Nanobody variants against a bacterial nuclear transport factor 2 family protein

Target, a nuclear transport factor 2 family protein: MRDGTVASRRIAEAFVATNSSLREFTRENMAPYFHDDVTWQAGVMRLEGIDIFIAANNQAWQTLGYPAVRDVESDAGEDFAVVGCTLAGTHELPMMGQAATGKPIAMPALLVFRLRDGRMAHLRTMTDNAGAMRVAANAG

Starting nanobody, numbered sequentially along the chain: QLQLVESGGGLVQAGGSLRLSCTASGSTVRMGWFRQGPGKEREFVAVIFVSDGNTYYVDSVKGRFTISRDNAKNTLYLQMNSLKSEDTAVYYCAATDDGLFEFYYWGKGTRVTVSS

Backbone model:
Amino acid sequence: MRDGTVASRRIAEAFVATNSSLREFTRENMAPYFHDDVTWQAGVMRLEGIDIFIAANNQAWQTLGYPAVRDVESDAGEDFAVVGCTLAGTHELPMMGQAATGKPIAMPALLVFRLRDGRMAHLRTMTDNAGAMRVAANAG
Amino acid sequence: QLQLVESGGGLVQAGGSLRLSCTASGSTVRMGWFRQGPGKEREFVAVIFVSDGNTYYVDSVKGRFTISRDNAKNTLYLQMNSLKSEDTAVYYCAATDDGLFEFYYWGKGTRVTVSS
């Protein structure tokens, strides 16, 4: 396994692990992983800069009740990494047109990272929000 | 269908101040300001989270701009002080009624021109 592939995989997995039950995303805890000018394709939205990335993730984590990261799978190339996981938490803020239910939620997520000089320059994320809400509606 | 209506743009001299407003037609969980300068891509300026009132800013406006919200009027504000020529842009109000990452709703924009 080439050194660049191992490094990219380790960086991506380390970042994802820090997200588990994280109470606050900050410049301090995100700067080791991301360039300040990181770009983020969040589904259909393209967002630019680490500040909006931090702000949006803080809202998402509150919404999902500070979810635990489970079922991590990863692979990497020389300048990219892919991580699949499950975000397991609770539905605590409005989502998908519905007020918070307080019910358990398990959200599938896929993350694709592009790295530059050992830090993420681009992130693409896909989450199955509708599927997670259907499972939550059937719980209990 | 959340609708956003901005106001308060105009012409101002460098060092001056302006206050932008944006009224939302329904409930929101996050509101923010973005701007697009001449020949530039749209950029994040500031955001406020409705649930806890926390705010975040792009570095270039910290200490000069203040985002705030009047809950009773469902109105977002951007107080812009110590304006510079590089602040010249169309300013867009953005919002979501979803706690996940997307801004689904955008206003039509209000123009701010900072002259030297």
């Amino acid at each position: 396994m080439r050194d660049g592939t191992v490094a990219s995989r380790r960086i991506a997995e380390a970042f994802v692990a820090t997200n588990s039950s994280l109470r606050e995303f900050t410049r301090e805890n995100m700067a080791p992983y991301f360039h300040d000018d990181v770009t983020w394709q969040a589904g259909v939205m393209r967002l630019e800069g680490i500040d909006i990335f931090i702000a949006a993730n803080n809202q998402a984590w509150q919404t999902l009740g500070y979810p635990a990261v489970r079922d991590v799978e990863s692979d990497a190339g020389e300048d990219f990494a892919v991580v699949g996981c499950t975000l397991a938490g609770t539905h605590e803020l409005p989502m998908m047109g519905q007020a918070a239910t307080g019910k358990p939620i398990a959200m599938p997520a896929l993350l694709v990272f592009r790295l530059r000089d050992g830090r993420m320059a681009h992130l693409r994320t896909m989450t199955d929000n509708a599927g997670a809400m259907r499972v939550a509606a059937n719980a209990g | 269908q959340l609708q956003l209506v901005e106001s308060g743009g105009g012409l101002v001299q460098a060092g001056g101040s302006l206050r932008l407003s944006c009224t939302a037609s329904g409930s929101t969980v996050r509101m923010g300001w973005f701007r697009q300068g001449p020949g530039k891509e749209r950029e994040f300026v500031a955001v406020i989270f409705v649930s806890d009132g926390n705010t975040y800013y792009v570095d270039s406006v910290k200490g000069r701009f203040t985002i705030s919200r009047d809950n009773a009027k469902n109105t977002l504000y951007l107080q812009m002080n110590s304006l510079k020529s590089e602040d010249t842009a169309v300013y867009y109000c953005a919002a979501t009624d979803d706690g996940l990452f997307e801004f689904y709703y955008w206003g039509k924009g209000t123009r701010v021109t900072v002259s030297s």

All structures and binding outcomes here are computed predictions, not measurements.

With Met31Phe and Phe101Pro, the binder's predicted hold on the target tightens. Neither residue at position 31 makes steady contact. Phe101 lies against target Trp40, Ala42, Ala56, Asn57 and Ala60, and the smaller proline keeps Trp40 and Ala60. Hydrogen bonds appear from binder Arg30 to target Gln59 and from binder Tyr104 to target Asn129. Proline may stiffen the loop in a useful shape, but neither mutation can be credited alone. This variant becomes the working design.

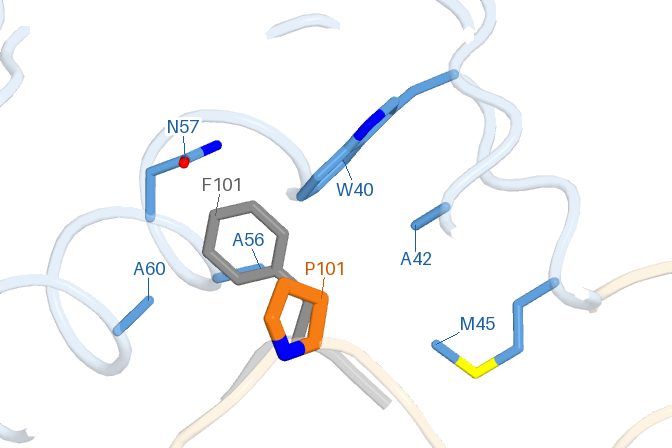
Phe101Pro beside target Trp40, Ala56 and Ala60, with the old side chain gray, the new one orange and target residues blue. These views use one predicted model apiece and draw its polar contacts as dashes; the discussion ignores those that don't recur across predictions.

The Gly99Ala variant should bind the target far less tightly than the working design. Gly99 makes backbone hydrogen bonds with the backbones of target Ala60 and Pro94, while the alanine variant cannot be placed on the target reliably. So close an approach probably leaves no room for a methyl group. Glycine stays.

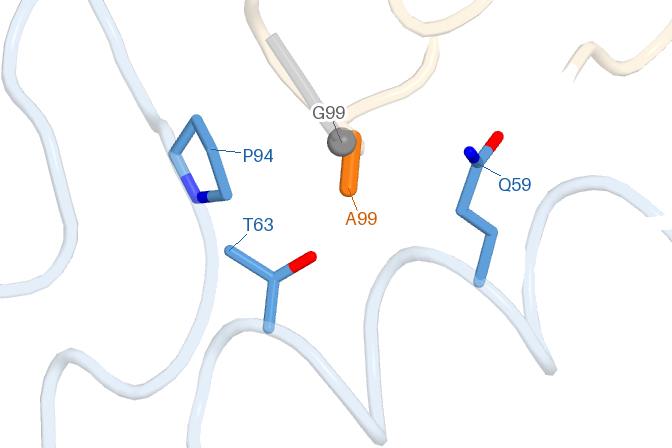
Gly99Ala with target Gln59, Thr63 and Pro94.

If the binder is given Leu100Asn, it will likely bind the target much worse. Leu100 nestles against target Leu64, Met95 and Asn129, and with asparagine no dependable complex emerges. A polar amide is presumably costly to bury in this largely nonpolar site, and leucine is retained.

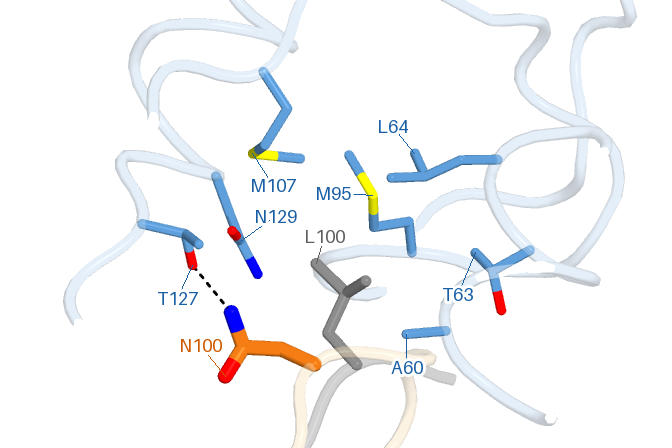
Leu100Asn among target Leu64, Met95 and Asn129.

The Asp97Ser variant shows no real gain or loss in predicted binding. Asp97 only grazes target Pro94, Met95 and Gly97, and serine grazes just Pro94. The negative charge seems to contribute little here. The working design keeps Asp97.

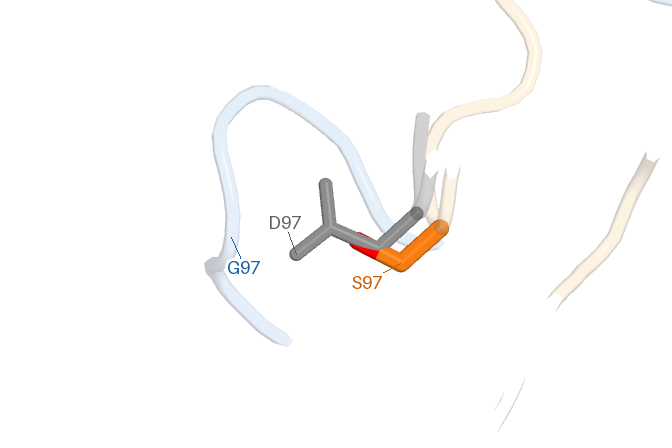
Asp97Ser near target Gly97.

Benchmarked against the working design, the variant with Gly99Asp and Glu102Tyr ranks far lower for predicted binding. Beforehand, Gly99 bonds to the target backbone and Glu102 brushes target Ala42, Gly43, Met45 and Asn129. Afterward, the placement is too uncertain to read contacts. Losing glycine could account for this, so the tyrosine's own effect is unknown. Neither mutation is kept.

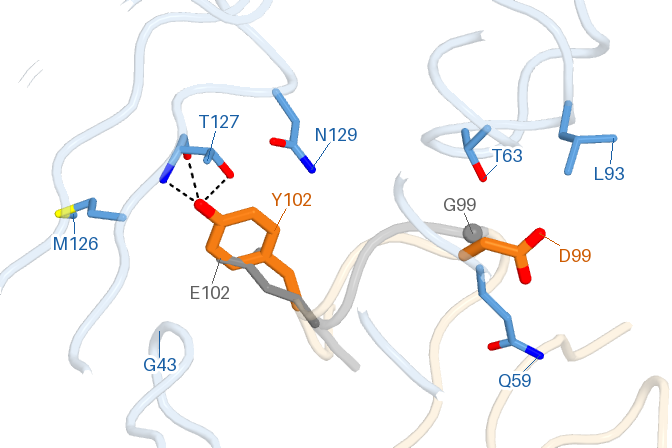
Gly99Asp and Glu102Tyr with target Gly43, Gln59, Thr63 and Asn129.

Val29Thr with Gly99Leu is a large predicted loss for binding. Val29 only skims target Gln59 at this stage, while Gly99 bridges target Ala60 and Pro94. The variant has no trustworthy bound arrangement. Leucine plausibly crowds the glycine site, though threonine may also contribute, and both are discarded.

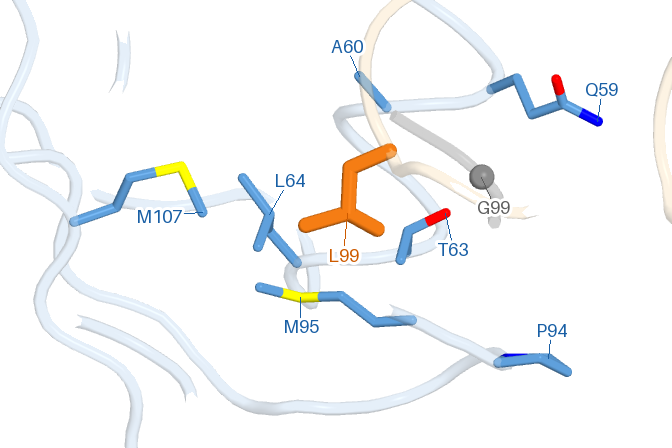
Gly99Leu, overlaid on the earlier design's pose, among target Ala60, Thr63 and Pro94.

With Asp98Ser, the modelled grip on the target tightens greatly. Both residues rest against target Met95 and hydrogen-bond to the backbone of target Met96, and elsewhere binder Leu100 loses its packing against target Ala60. These contacts do not explain the gain. One possibility is that serine supplies the hydrogen bond without the cost of stripping water from a carboxylate beside two methionines. Ser98 joins the working design.

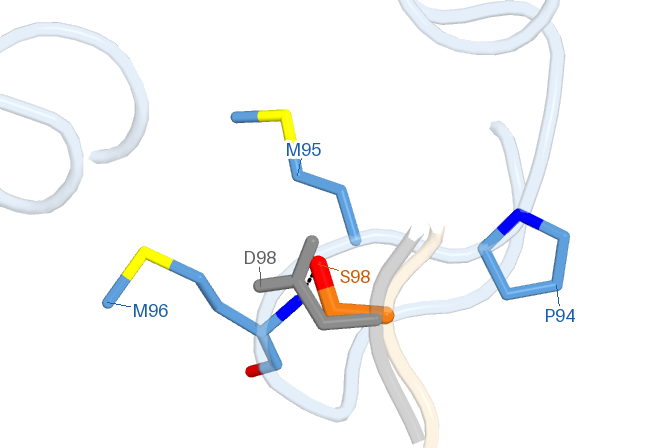
Asp98Ser beside target Pro94, Met95 and Met96.

The Tyr56Val variant should bind the target more tightly than the working design. Tyrosine covers Asp51, Ile52 and Ala55 on a target helix, and valine keeps Asp51 and Ile52. Binder Lys62 gains a salt bridge to target Asp51, though it also nears the like-charged target Arg27. Binder Val29 now meets target Pro94, while binder Phe49 leaves target Ile52. The smaller side chain may let the binder settle better along the helix. Val56 is carried forward.

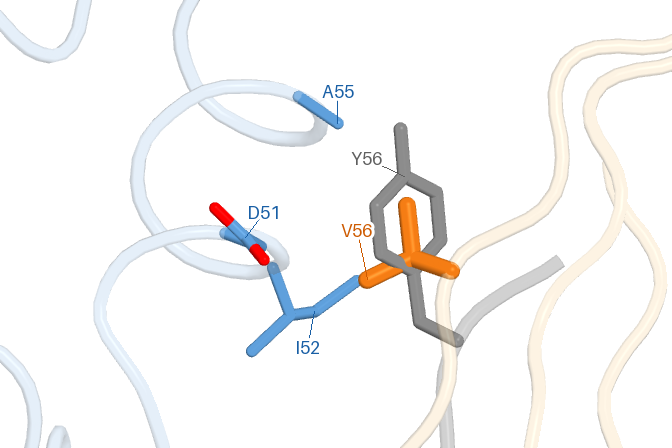
Tyr56Val with target Asp51, Ile52 and Ala55.

If the binder is given Asp97Phe, it will likely bind far worse. Like aspartate, the ring makes only glancing contact with the target loop, now at Met95, Met96 and Gly97. Binder Phe49 and Leu100 gain packing against target Ile52 and Met107, respectively, but binder Pro101 leaves target Ala60 and binder Glu102 loses its hydrogen bond to target Asn129. Since serine is tolerated here, the likely trouble is bulk that disturbs the binder's loop. Asp97 stays.

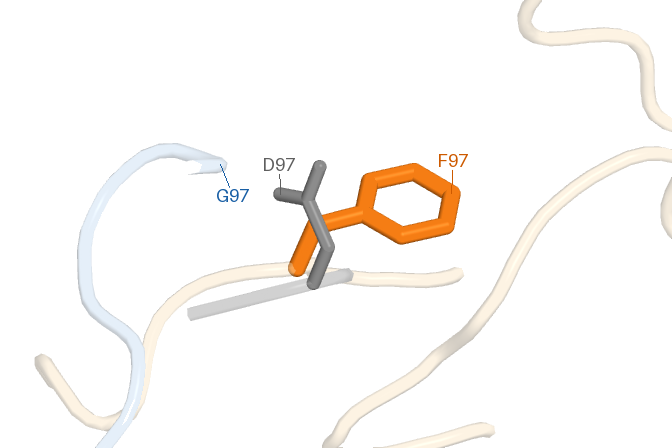
Asp97Phe near target Gly97.

The Gly99Ala variant, now made on the updated working design, is one to drop, with much worse predicted binding. This time the contacts can be read: alanine presses against target Thr63, and the backbone bonds to target Ala60 and Pro94 are gone. Binder Val29, Leu100 and Pro101 lose their packing against target Pro94, Leu64 and Ala60, respectively. New contacts with target Gln59 and Met96 do not compensate. The methyl group appears to lever the loop out of its seat.

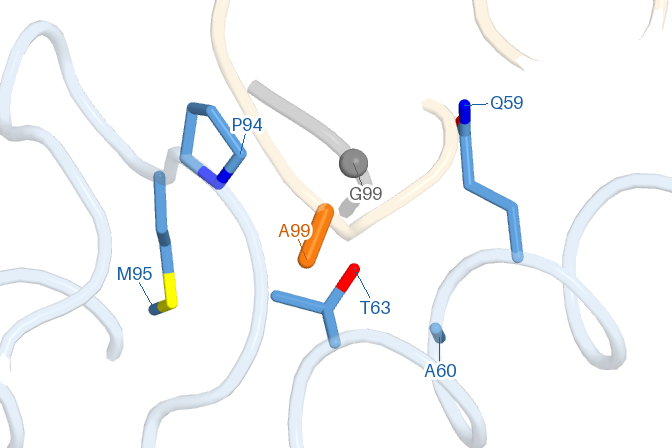
Gly99Ala among target Ala60, Thr63 and Pro94.

Benchmarked against the working design, the Leu100Ser variant ranks far lower for computed binding. Serine hydrogen-bonds to target Asn129 but gives up leucine's packing against target Leu64 and Met95. The bonds from binder Gly99 to target Pro94 and from binder Glu102 to target Asn129 also disappear. As with asparagine, a polar group seems a poor substitute for nonpolar bulk, and Leu100 remains.

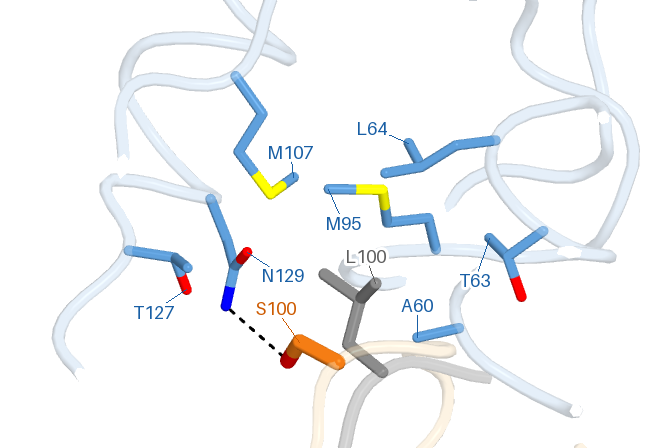
Leu100Ser with target Leu64, Met95 and Asn129.

Leu100Ile is a large loss for modelled binding. Isoleucine keeps leucine's partners and adds target Ala60, Thr63 and Met107, so its own contacts do not explain the result. Elsewhere, binder Tyr104 loses its hydrogen bond to target Asn129, and binder Phe44 parts from target Leu47. Branching next to the backbone may shift the loop, which suggests that shape matters here as well as hydrophobicity. The variant is set aside.

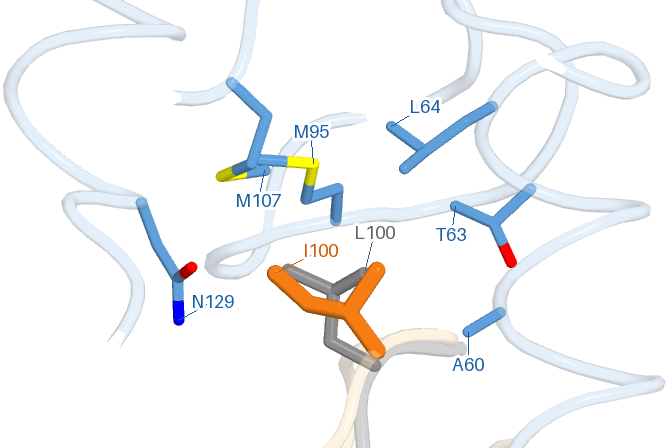
Leu100Ile among target Thr63, Leu64, Met95 and Met107.

With Phe49Leu, the binder's expected hold loosens sharply. The ring lies across Ala55, Ala56 and Gln59 of the target helix, whereas leucine scarcely reaches Ala55 and Gln59. Binder Val29 and Phe44 also lose their packing against target Pro94 and Leu47. A broad ring probably covers these small alanines better than a branched chain can. Phe49 is retained.

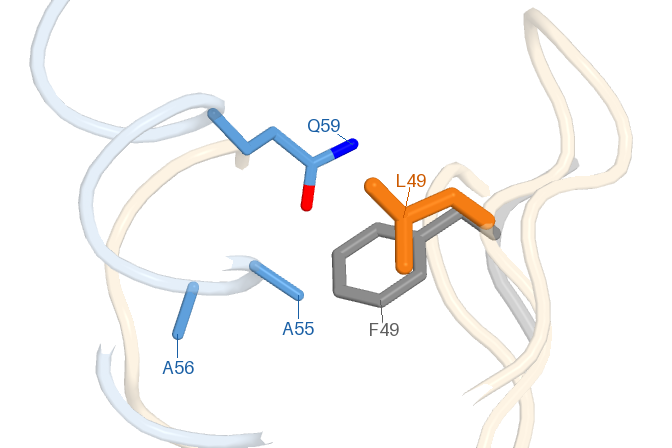
Phe49Leu beside target Ala55, Ala56 and Gln59.

The Val29Asn variant should bind less tightly than the working design. Valine sits against target Pro94, while asparagine loses that contact and only brushes target Gln59. The nonpolar proline ring likely prefers a hydrocarbon partner, and valine stays.

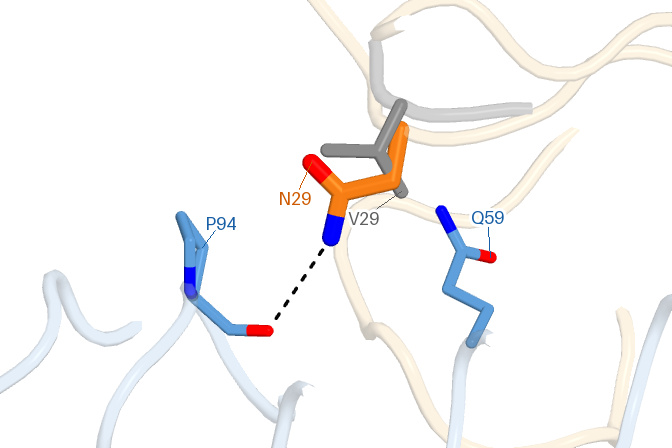
Val29Asn with target Gln59 and Pro94.

If the binder is given Asp97Phe and Gly99Ala together, it will likely bind much worse. The working design has Asp97 at the edge of the target loop and Gly99 bonded to target Ala60 and Pro94, but the variant yields no reliable complex. Each mutation is unfavorable alone, and neither rescues the other. Both are rejected.

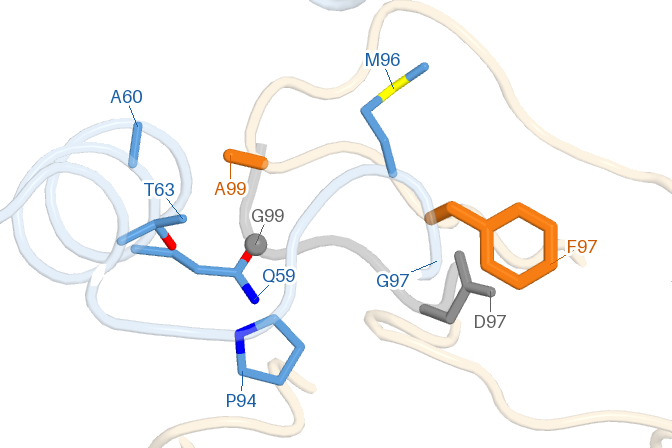
Asp97Phe and Gly99Ala with target Ala60, Thr63, Pro94 and Gly97.

The Val29Thr variant is dropped, as it is predicted to bind far worse. Threonine has nearly valine's shape, yet firm contact with target Pro94 gives way to a light touch on Pro94 and Gln59, while binder Leu100 regains target Ala60. This again suggests that polarity is unwelcome here, although the contacts do not explain why threonine costs more than asparagine.

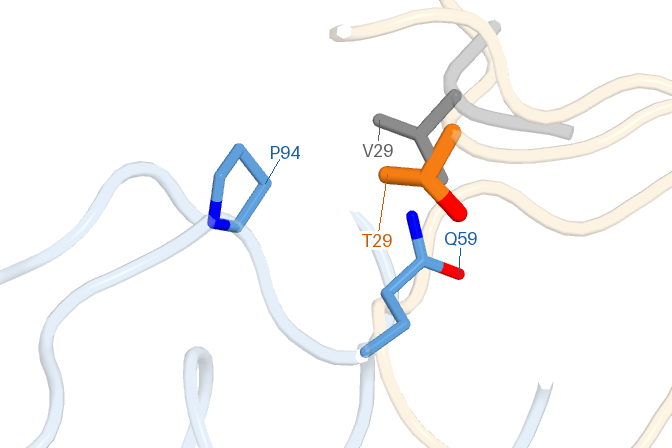
Val29Thr near target Gln59 and Pro94.

The best design carries Met31Phe, Tyr56Val, Asp98Ser and Phe101Pro. It is predicted to bind far better than the starting nanobody, and its interface is modelled with confidence.

Final sequence: QLQLVESGGGLVQAGGSLRLSCTASGSTVRFGWFRQGPGKEREFVAVIFVSDGNTVYVDSVKGRFTISRDNAKNTLYLQMNSLKSEDTAVYYCAATDSGLPEFYYWGKGTRVTVSS

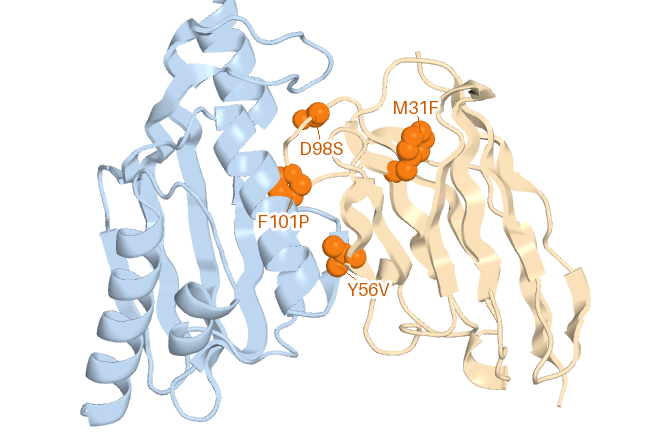
The final complex, with the target pale blue, the binder pale orange and side chains that differ from the start as orange spheres.

The predictions favor a closely fitted binder loop at positions 98 to 101. Neutral serine at 98 bonds to the backbone of target Met96, glycine at 99 bridges target Ala60 and Pro94, and leucine at 100 fits against target Leu64, Met95 and Asn129. Proline at 101 meets target Trp40 and Ala60, though its benefit is seen only together with Phe31. Binder Glu102 and Tyr104 add hydrogen bonds to target Asn129.

Outside that loop, the predictions favor nonpolar valine at 29 against target Pro94, an aromatic ring at 49 over target Ala55, Ala56 and Gln59, and compact valine at 56 against target Asp51 and Ile52. They disfavor replacing Gly99, placing a polar or beta-branched residue at 100, adding a bulky ring at 97, making position 29 polar, and trading the ring at 49 for leucine. Extra contacts alone do not promise better predicted binding, and even conservative substitutions can be costly on this surface.